# Substitutions in an antibody against a tetratricopeptide repeat protein

How does an antibody grip a surface that is greasy in one place and charged right beside it? This site on a tetratricopeptide repeat protein from Nannocystis pusilla combines helices bearing alanine, leucine and tryptophan with acidic loops and scattered arginines. A binder must cover the nonpolar atoms while compensating any charges it takes out of water.

Target sequence: MFELYVMHARGIGCPEDQELALAWCRRGAEAGNLRAMGNLGGFYATGSGVERDPALALAWYERAAQAGHGRSAATLGTMYATGDCVPRSPERAREWFRAAEALDFDWREMAEAVELDPDEWEADAGDGAPSEG

Starting antibody Fv: VH: EVQLQESGPSLVKPSQTLSLTCSVTGDSVTSDSWSWIRKFPGNKLEYMGYIRYNGKTYYHPSLKSRISITRDTSKNQYYLQLNSVTTEDTATYYCASIEDIVWGAGTTVTVSS VL: DIVLTQSPATLSVTPGDSVSLSCRASQSVMFLLHWYQQKSHESPRLLIKYATNRESGIPSRFSGSGSGTDFTLSINSVETEDFGMYFCQQDYSRPLTFGGGTKLEIK

Modelled complex:
Amino acid sequence: MFELYVMHARGIGCPEDQELALAWCRRGAEAGNLRAMGNLGGFYATGSGVERDPALALAWYERAAQAGHGRSAATLGTMYATGDCVPRSPERAREWFRAAEALDFDWREMAEAVELDPDEWEADAGDGAPSEG
Amino acid sequence: EVQLQESGPSLVKPSQTLSLTCSVTGDSVTSDSWSWIRKFPGNKLEYMGYIRYNGKTYYHPSLKSRISITRDTSKNQYYLQLNSVTTEDTATYYCASIEDIVWGAGTTVTVSS
Amino acid sequence: DIVLTQSPATLSVTPGDSVSLSCRASQSVMFLLHWYQQKSHESPRLLIKYATNRESGIPSRFSGSGSGTDFTLSINSVETEDFGMYFCQQDYSRPLTFGGGTKLEIK
């Protein structure tokens, strides 16, 4: 299901393919496909193929993260850190970055891509516990 | 289908080193993160530490001075070493995978004179 | 360390009863809370991952709810095979910690 979305989104550049890509992405997201959930969040966050809807973007990213999708957790971290789609909240951003790390996703590279200094955004900057790799 | 099996001594004297082996089948020891967990008498569970797919380790702070978790990719095994044991270390020791969340059967270790 | 407090310590029930087991965290762990079952002479078995996600092969009578600091494991219509120990575990913050357990036993 998600692979059909990718084929329609990337292989054919007509407007009908974009509608088909969104429809397949929505079906995949509703069936629990983690990438489709995250991508659907992105469509609502940017208004790509749908009317922009920050609340739905947030909801889909949160569902994806809770289902185990680390990239969506990191995305939520950057959204709260920068105030994209949501009011800026450094506290919630740090919580989501920690969740991304617990989900084994390298949130630090994503933070750098949006010009955040990952060292300033560590949730427990004073935590002296050793890294466990 | 991942399977884990602990092996090692069932009795260790105080001040000695406890050494346990976890044999992994059905997956490569480099494909997951692998943990040691122990259950004390009275049903208290403690997450002792783990070794990640890339070889980096995490240890519970209360154990950090005396614990070591290592692996041998050629034997597809990973190991627990706990130095300077006391009777407080008497427990059932489990190896477990983190991502697949599969536990071994457990091995009971008694620390006694 | 994040302390997970499970209550009650013991639940005595008759097969067919529905029950709820509580796990309260000393600080928020978001959704990063898991539930395990351990029967006598067996290793722990994962029931619920990420607060609400039932693992494959786990009967639908098991469900998880909650987020942040308050979590619940619900068993709808307890069966005789369900008696044993139940533990919650968080992986939000190091060190990773377990709750003290709830014993589900036959009345």

Every structure and binding outcome here is computed, and nothing is measured. Antibody residues carry H: for the heavy chain or L: for the light, and residues without a prefix belong to the target. Numbering runs sequentially along each chain. Each step modifies the current lead, initially the starting Fv.

## Step 1: L:Y50S

Might the L:Y50S variant be expected to bind the target more poorly?

Result: Yes, far poorer binding is expected. In CDR-L2, L:Tyr50 lies against Ala67, Gly68 and Leu103 and makes a backbone hydrogen bond to Gln66. The serine variant cannot be placed reliably, plausibly because so small a side chain leaves this nonpolar patch uncovered. Tyrosine stays.

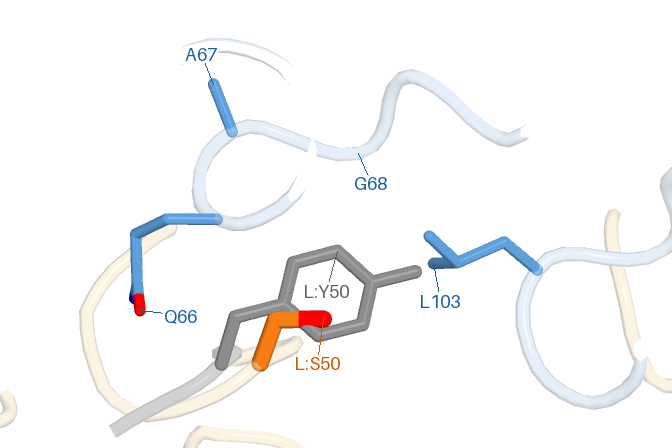
L:Y50S beside Gln66, Ala67, Gly68 and Leu103, with the old side chain gray, the new one orange and target residues blue. Each close-up shows one of several predicted models, with close polar atoms joined by dashes; the text follows the consensus of the predictions, so the two can differ.

## Step 2: L:Y92Q

What is the predicted effect of L:Y92Q on binding?

Result: Strongly negative. L:Tyr92 in CDR-L3 rests against Arg98, and with glutamine no convincing complex emerges. An aromatic ring offers arginine a broad surface that a flexible amide probably cannot reproduce. The substitution is dropped.

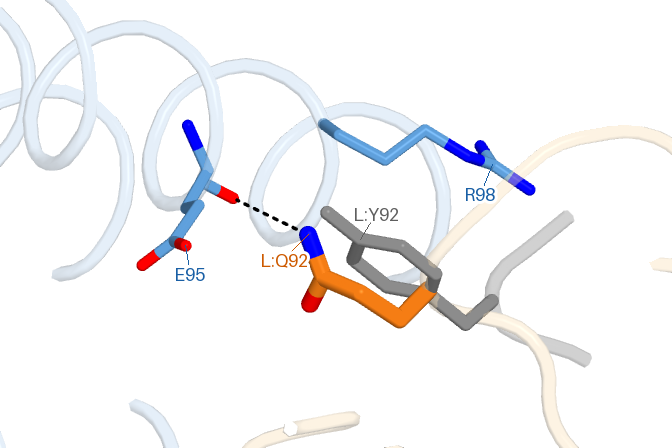
L:Y92Q with target Glu95 and Arg98.

## Step 3: H:Y58Q

Does H:Y58Q do anything to binding at all?

Result: Yes, it weakens predicted binding. Neither side chain at this CDR-H2 position touches the target consistently. Elsewhere, L:Tyr50 loses its contact with Ala67, but the contacts offer no clear explanation. The current lead stands.

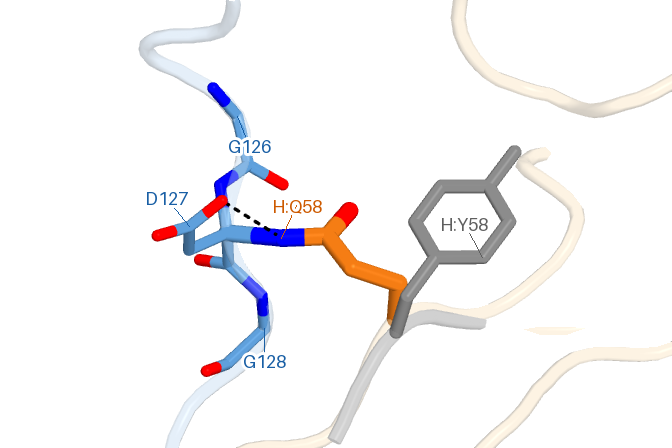
H:Y58Q near Gly126, Asp127 and Gly128, with the old binder superimposed on the new pose.

## Step 4: L:F31I

How does L:F31I look for binding?

Result: Poor; modelled binding deteriorates sharply. L:Phe31 in CDR-L1 nestles against Ala65, Gln66 and Trp96, whereas the variant has no dependable placement. Isoleucine is also hydrophobic, so the ring's flat shape and reach probably matter. Phenylalanine stays.

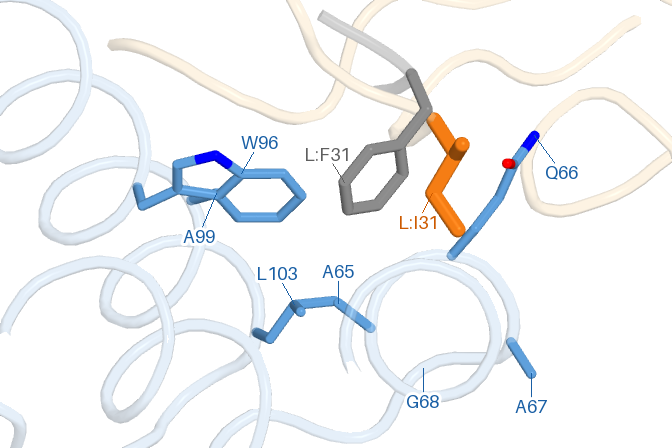
L:F31I overlaid on the earlier pose, near Ala65, Gln66 and Trp96.

## Step 5: H:Y58N

If H:Y58N goes into the binder, is the complex more or less stable?

Result: About equally stable, by prediction. Asparagine, like tyrosine, makes no lasting target contact. The binder shifts and L:Tyr50 again loses Ala67, which suggests that this loss alone does not explain the glutamine result. The current lead is unchanged.

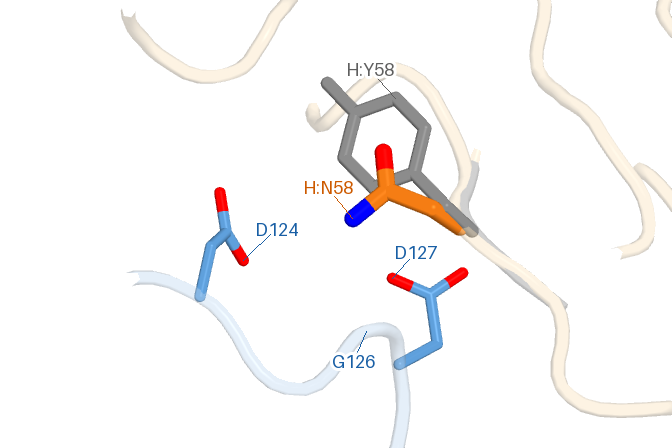
H:Y58N near Asp124, Gly126 and Asp127, with the old binder superimposed on the new pose.

## Step 6: L:F31R+L:Y50A

Is L:F31R+L:Y50A a help, a hindrance or neither?

Result: A major hindrance to predicted binding. The two rings covering Ala65 through Gly68, Trp96 and Leu103 disappear, leaving no trustworthy arrangement. Arginine brings charge to a largely nonpolar patch and alanine covers little, though their separate effects are unknown. Neither is kept.

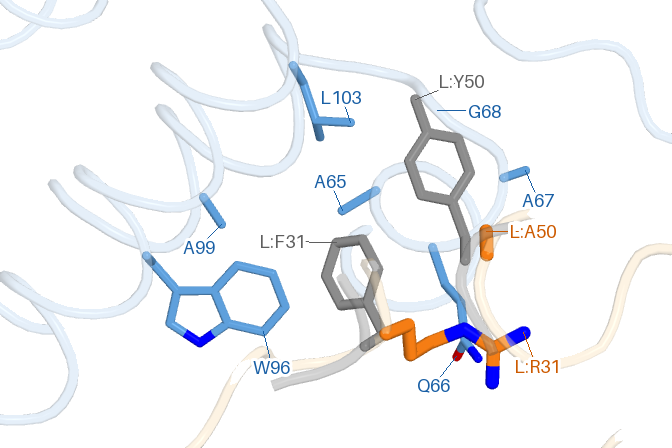
L:F31R+L:Y50A overlaid on the earlier pose, near Ala65 through Gly68, Trp96 and Leu103.

## Step 7: H:Y58R+L:Q27D

Might H:Y58R+L:Q27D be expected to weaken binding?

Result: Yes, much weaker binding is expected. Neither H:Tyr58 nor L:Gln27, in CDR-L1, has a regular partner on the target, yet the variant cannot be positioned with confidence. Both substitutions add a charge, but the contacts do not explain the loss. The pair is discarded.

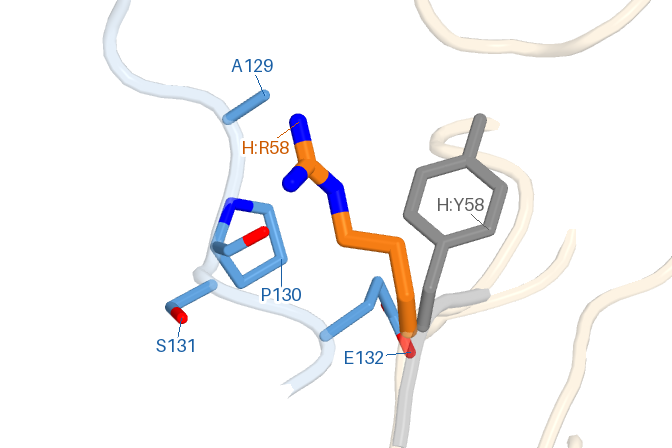
H:Y58R overlaid on the earlier pose, near Ala129, Pro130, Ser131 and Glu132.

## Step 8: H:N54D+L:Y92W

What is the computed effect of H:N54D+L:Y92W on binding?

Result: Very negative. H:Asn54 in CDR-H2 has no persistent contact, while L:Tyr92 leans on Arg98, and the variant yields no reliable complex. Tryptophan may be too bulky, or aspartate may be unwelcome near an acidic target. Either could be responsible, and both are dropped.

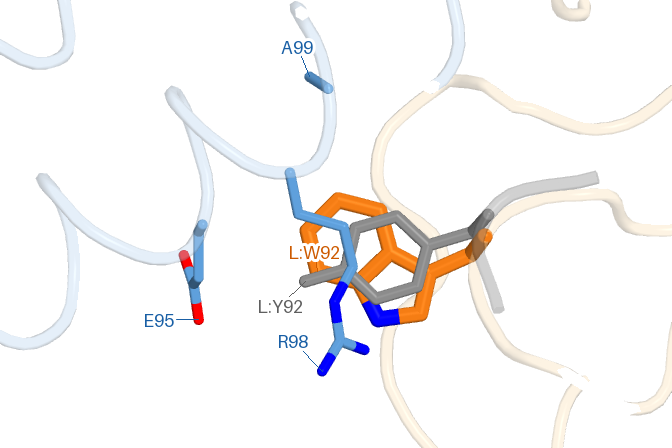
L:Y92W with target Glu95, Arg98 and Ala99.

## Step 9: H:E99R

Does H:E99R change binding at all?

Result: Yes, it strengthens predicted binding. H:Glu99 in CDR-H3 holds a negative charge close to Asp104, whereas arginine forms a salt bridge with it. Turning repulsion into attraction is the likely reason for the gain. This variant becomes the current lead.

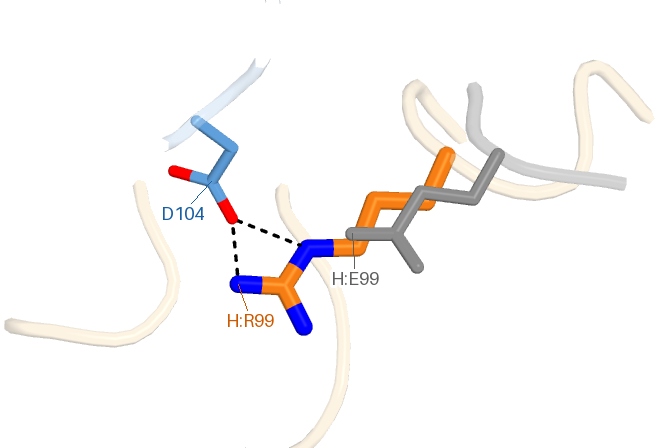
H:E99R with target Asp104.

## Step 10: H:R52S+L:F31Y

How does H:R52S+L:F31Y look for binding?

Result: Poor; predicted binding falls steeply. In the current lead, H:Arg52 of CDR-H2 forms salt bridges with Glu101 and Asp104, and L:Phe31 touches Ala65, Gln66, Trp96 and Leu103. The variant's placement is uncertain. Serine cannot make those bridges, and tyrosine's hydroxyl may fit badly, but the blame cannot be divided. Neither carries forward.

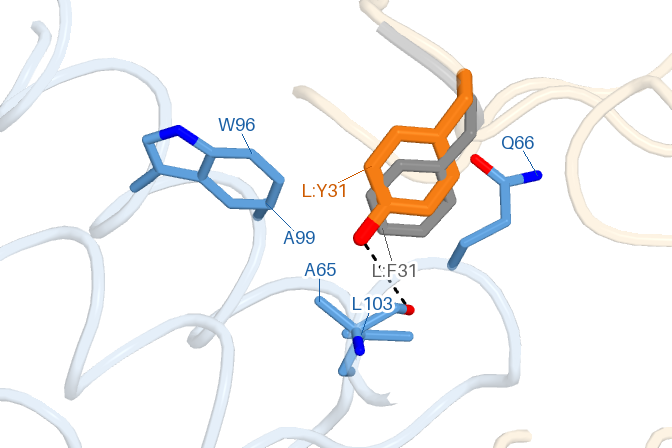
L:F31Y among Ala65, Gln66, Trp96, Ala99 and Leu103.

## Step 11: H:R99W+L:F31H

With H:R99W+L:F31H, is the complex more or less stable?

Result: Far less stable, as modelled. Tryptophan cannot keep the salt bridge to Asp104, and histidine offers a smaller, more polar ring to the patch around Trp96. Either change could explain why no credible binding mode appears. The current lead stands.

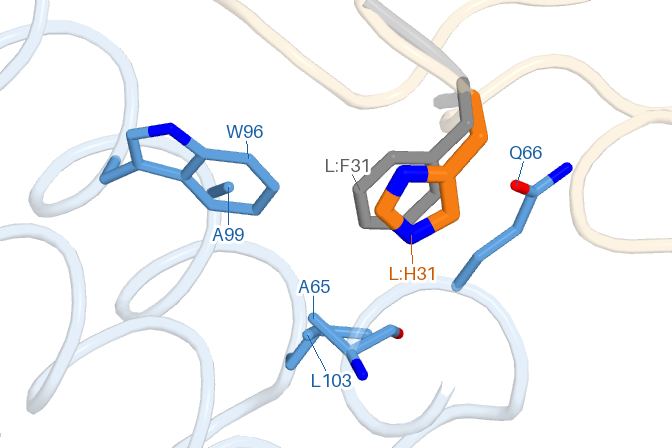
L:F31H overlaid on the earlier pose, near Ala65, Gln66, Trp96 and Leu103.

## Step 12: L:Y50F+L:Y92G

What is the verdict on L:Y50F+L:Y92G: help, hindrance or neither?

Result: A hindrance to computed binding. L:Tyr50 touches Gly68 and Leu103 in the current lead, but phenylalanine retains only Leu103. L:Gly92 trades ring packing against Arg98 for a backbone hydrogen bond, and L:Met30 loses contact with Ala99. Thinner packing probably accounts for the decline, although neither substitution is isolated. Both tyrosines stay.

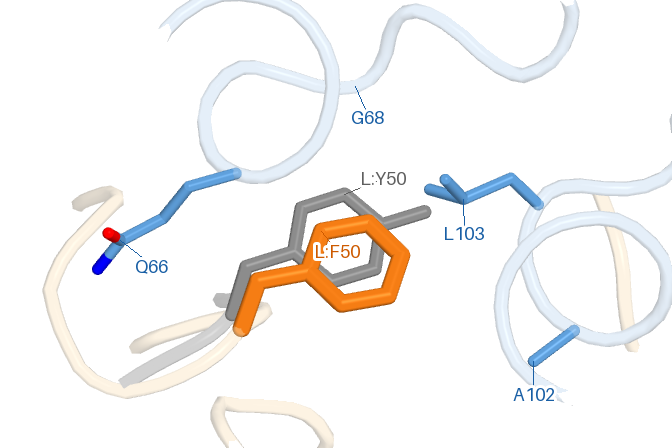
L:Y50F with target Gln66, Gly68, Ala102 and Leu103.

## Step 13: H:D32N+H:K56R

Might the H:D32N+H:K56R variant be expected to bind more poorly?

Result: No; it is predicted to bind better. Neither original residue engages the target steadily. Now H:Asn32 in CDR-H1 grazes Asp104, while H:Arg56 in CDR-H2 lies against Pro130 and Arg108, despite the latter's matching charge. H:Tyr53 gains packing against Asp106 and a hydrogen bond to its backbone, and L:Asp91 meets Ala102.

Removing an acid near Asp104 may help, as may the wider contact surface, but the credit belongs to the pair. Both join the current lead.

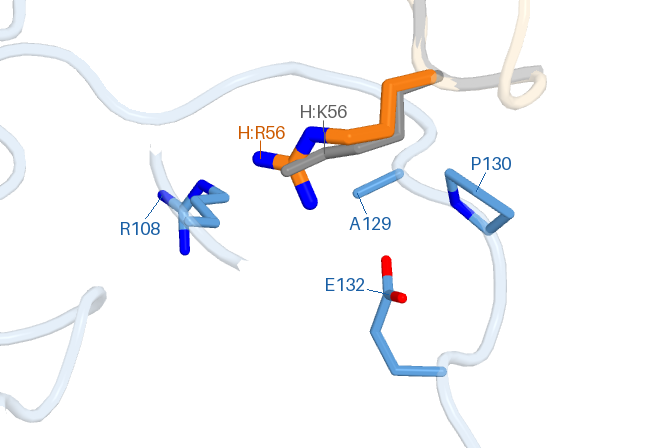
H:K56R near Arg108, Ala129, Pro130 and Glu132, with the old binder superimposed on the new pose.

## Step 14: L:S93K

What is the predicted effect of L:S93K on binding?

Result: Neutral. L:Ser93 in CDR-L3 hydrogen-bonds to Arg98, whereas lysine puts a positive charge beside it. L:Tyr92 gains a hydrogen bond to Arg98, which may offset that cost. Serine stays.

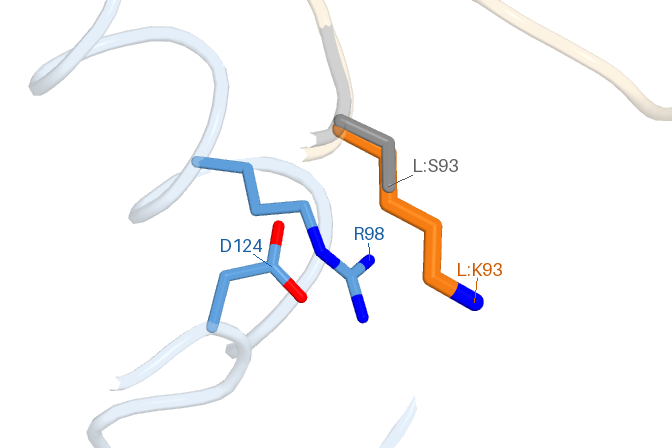
L:S93K with target Arg98 and Asp124.

## Which design comes out ahead?

The overall best carries H:D32N+H:K56R+H:E99R. It is predicted to bind far better than the starting Fv, with moderate confidence in the modelled interface.

Final sequence: VH: EVQLQESGPSLVKPSQTLSLTCSVTGDSVTSNSWSWIRKFPGNKLEYMGYIRYNGRTYYHPSLKSRISITRDTSKNQYYLQLNSVTTEDTATYYCASIRDIVWGAGTTVTVSS VL: DIVLTQSPATLSVTPGDSVSLSCRASQSVMFLLHWYQQKSHESPRLLIKYATNRESGIPSRFSGSGSGTDFTLSINSVETEDFGMYFCQQDYSRPLTFGGGTKLEIK

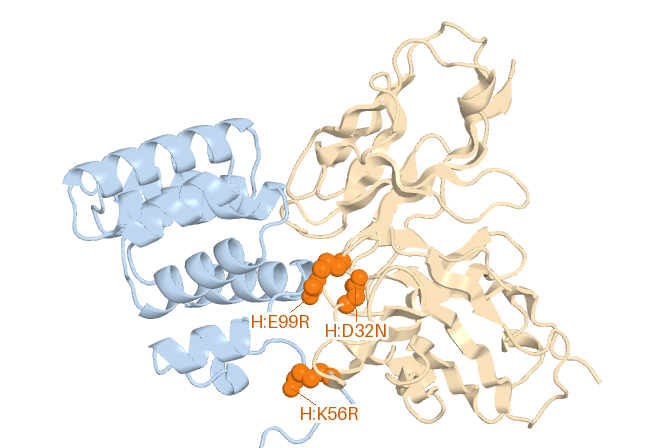
The final complex, with the target pale blue, the binder pale orange and the side chains changed by H:D32N+H:K56R+H:E99R as orange spheres.

## What does this target want from a binder?

The predictions favor positive charge facing Asp104. H:Arg99 and H:Arg52 both pair with it, and H:Arg52 also reaches Glu101. Further salt bridges, untested by substitution, join H:Lys64 to Asp127 and L:Arg94 to Glu101 and Glu122.

Along the helices, they favor the original aromatic rings: L:Phe31 against Trp96, L:Tyr50 over Gly68 and Leu103, and L:Tyr92 against Arg98. Nonpolar L:Met30 and L:Leu32 complete this packing around Ala99.

They argue against an acid beside Asp104 and against exchanging those rings for small, polar or branched side chains. Alternative aromatics also fare poorly, though only paired substitutions test them. Even H:Tyr58, with no consistent contact, cannot be assumed free to change.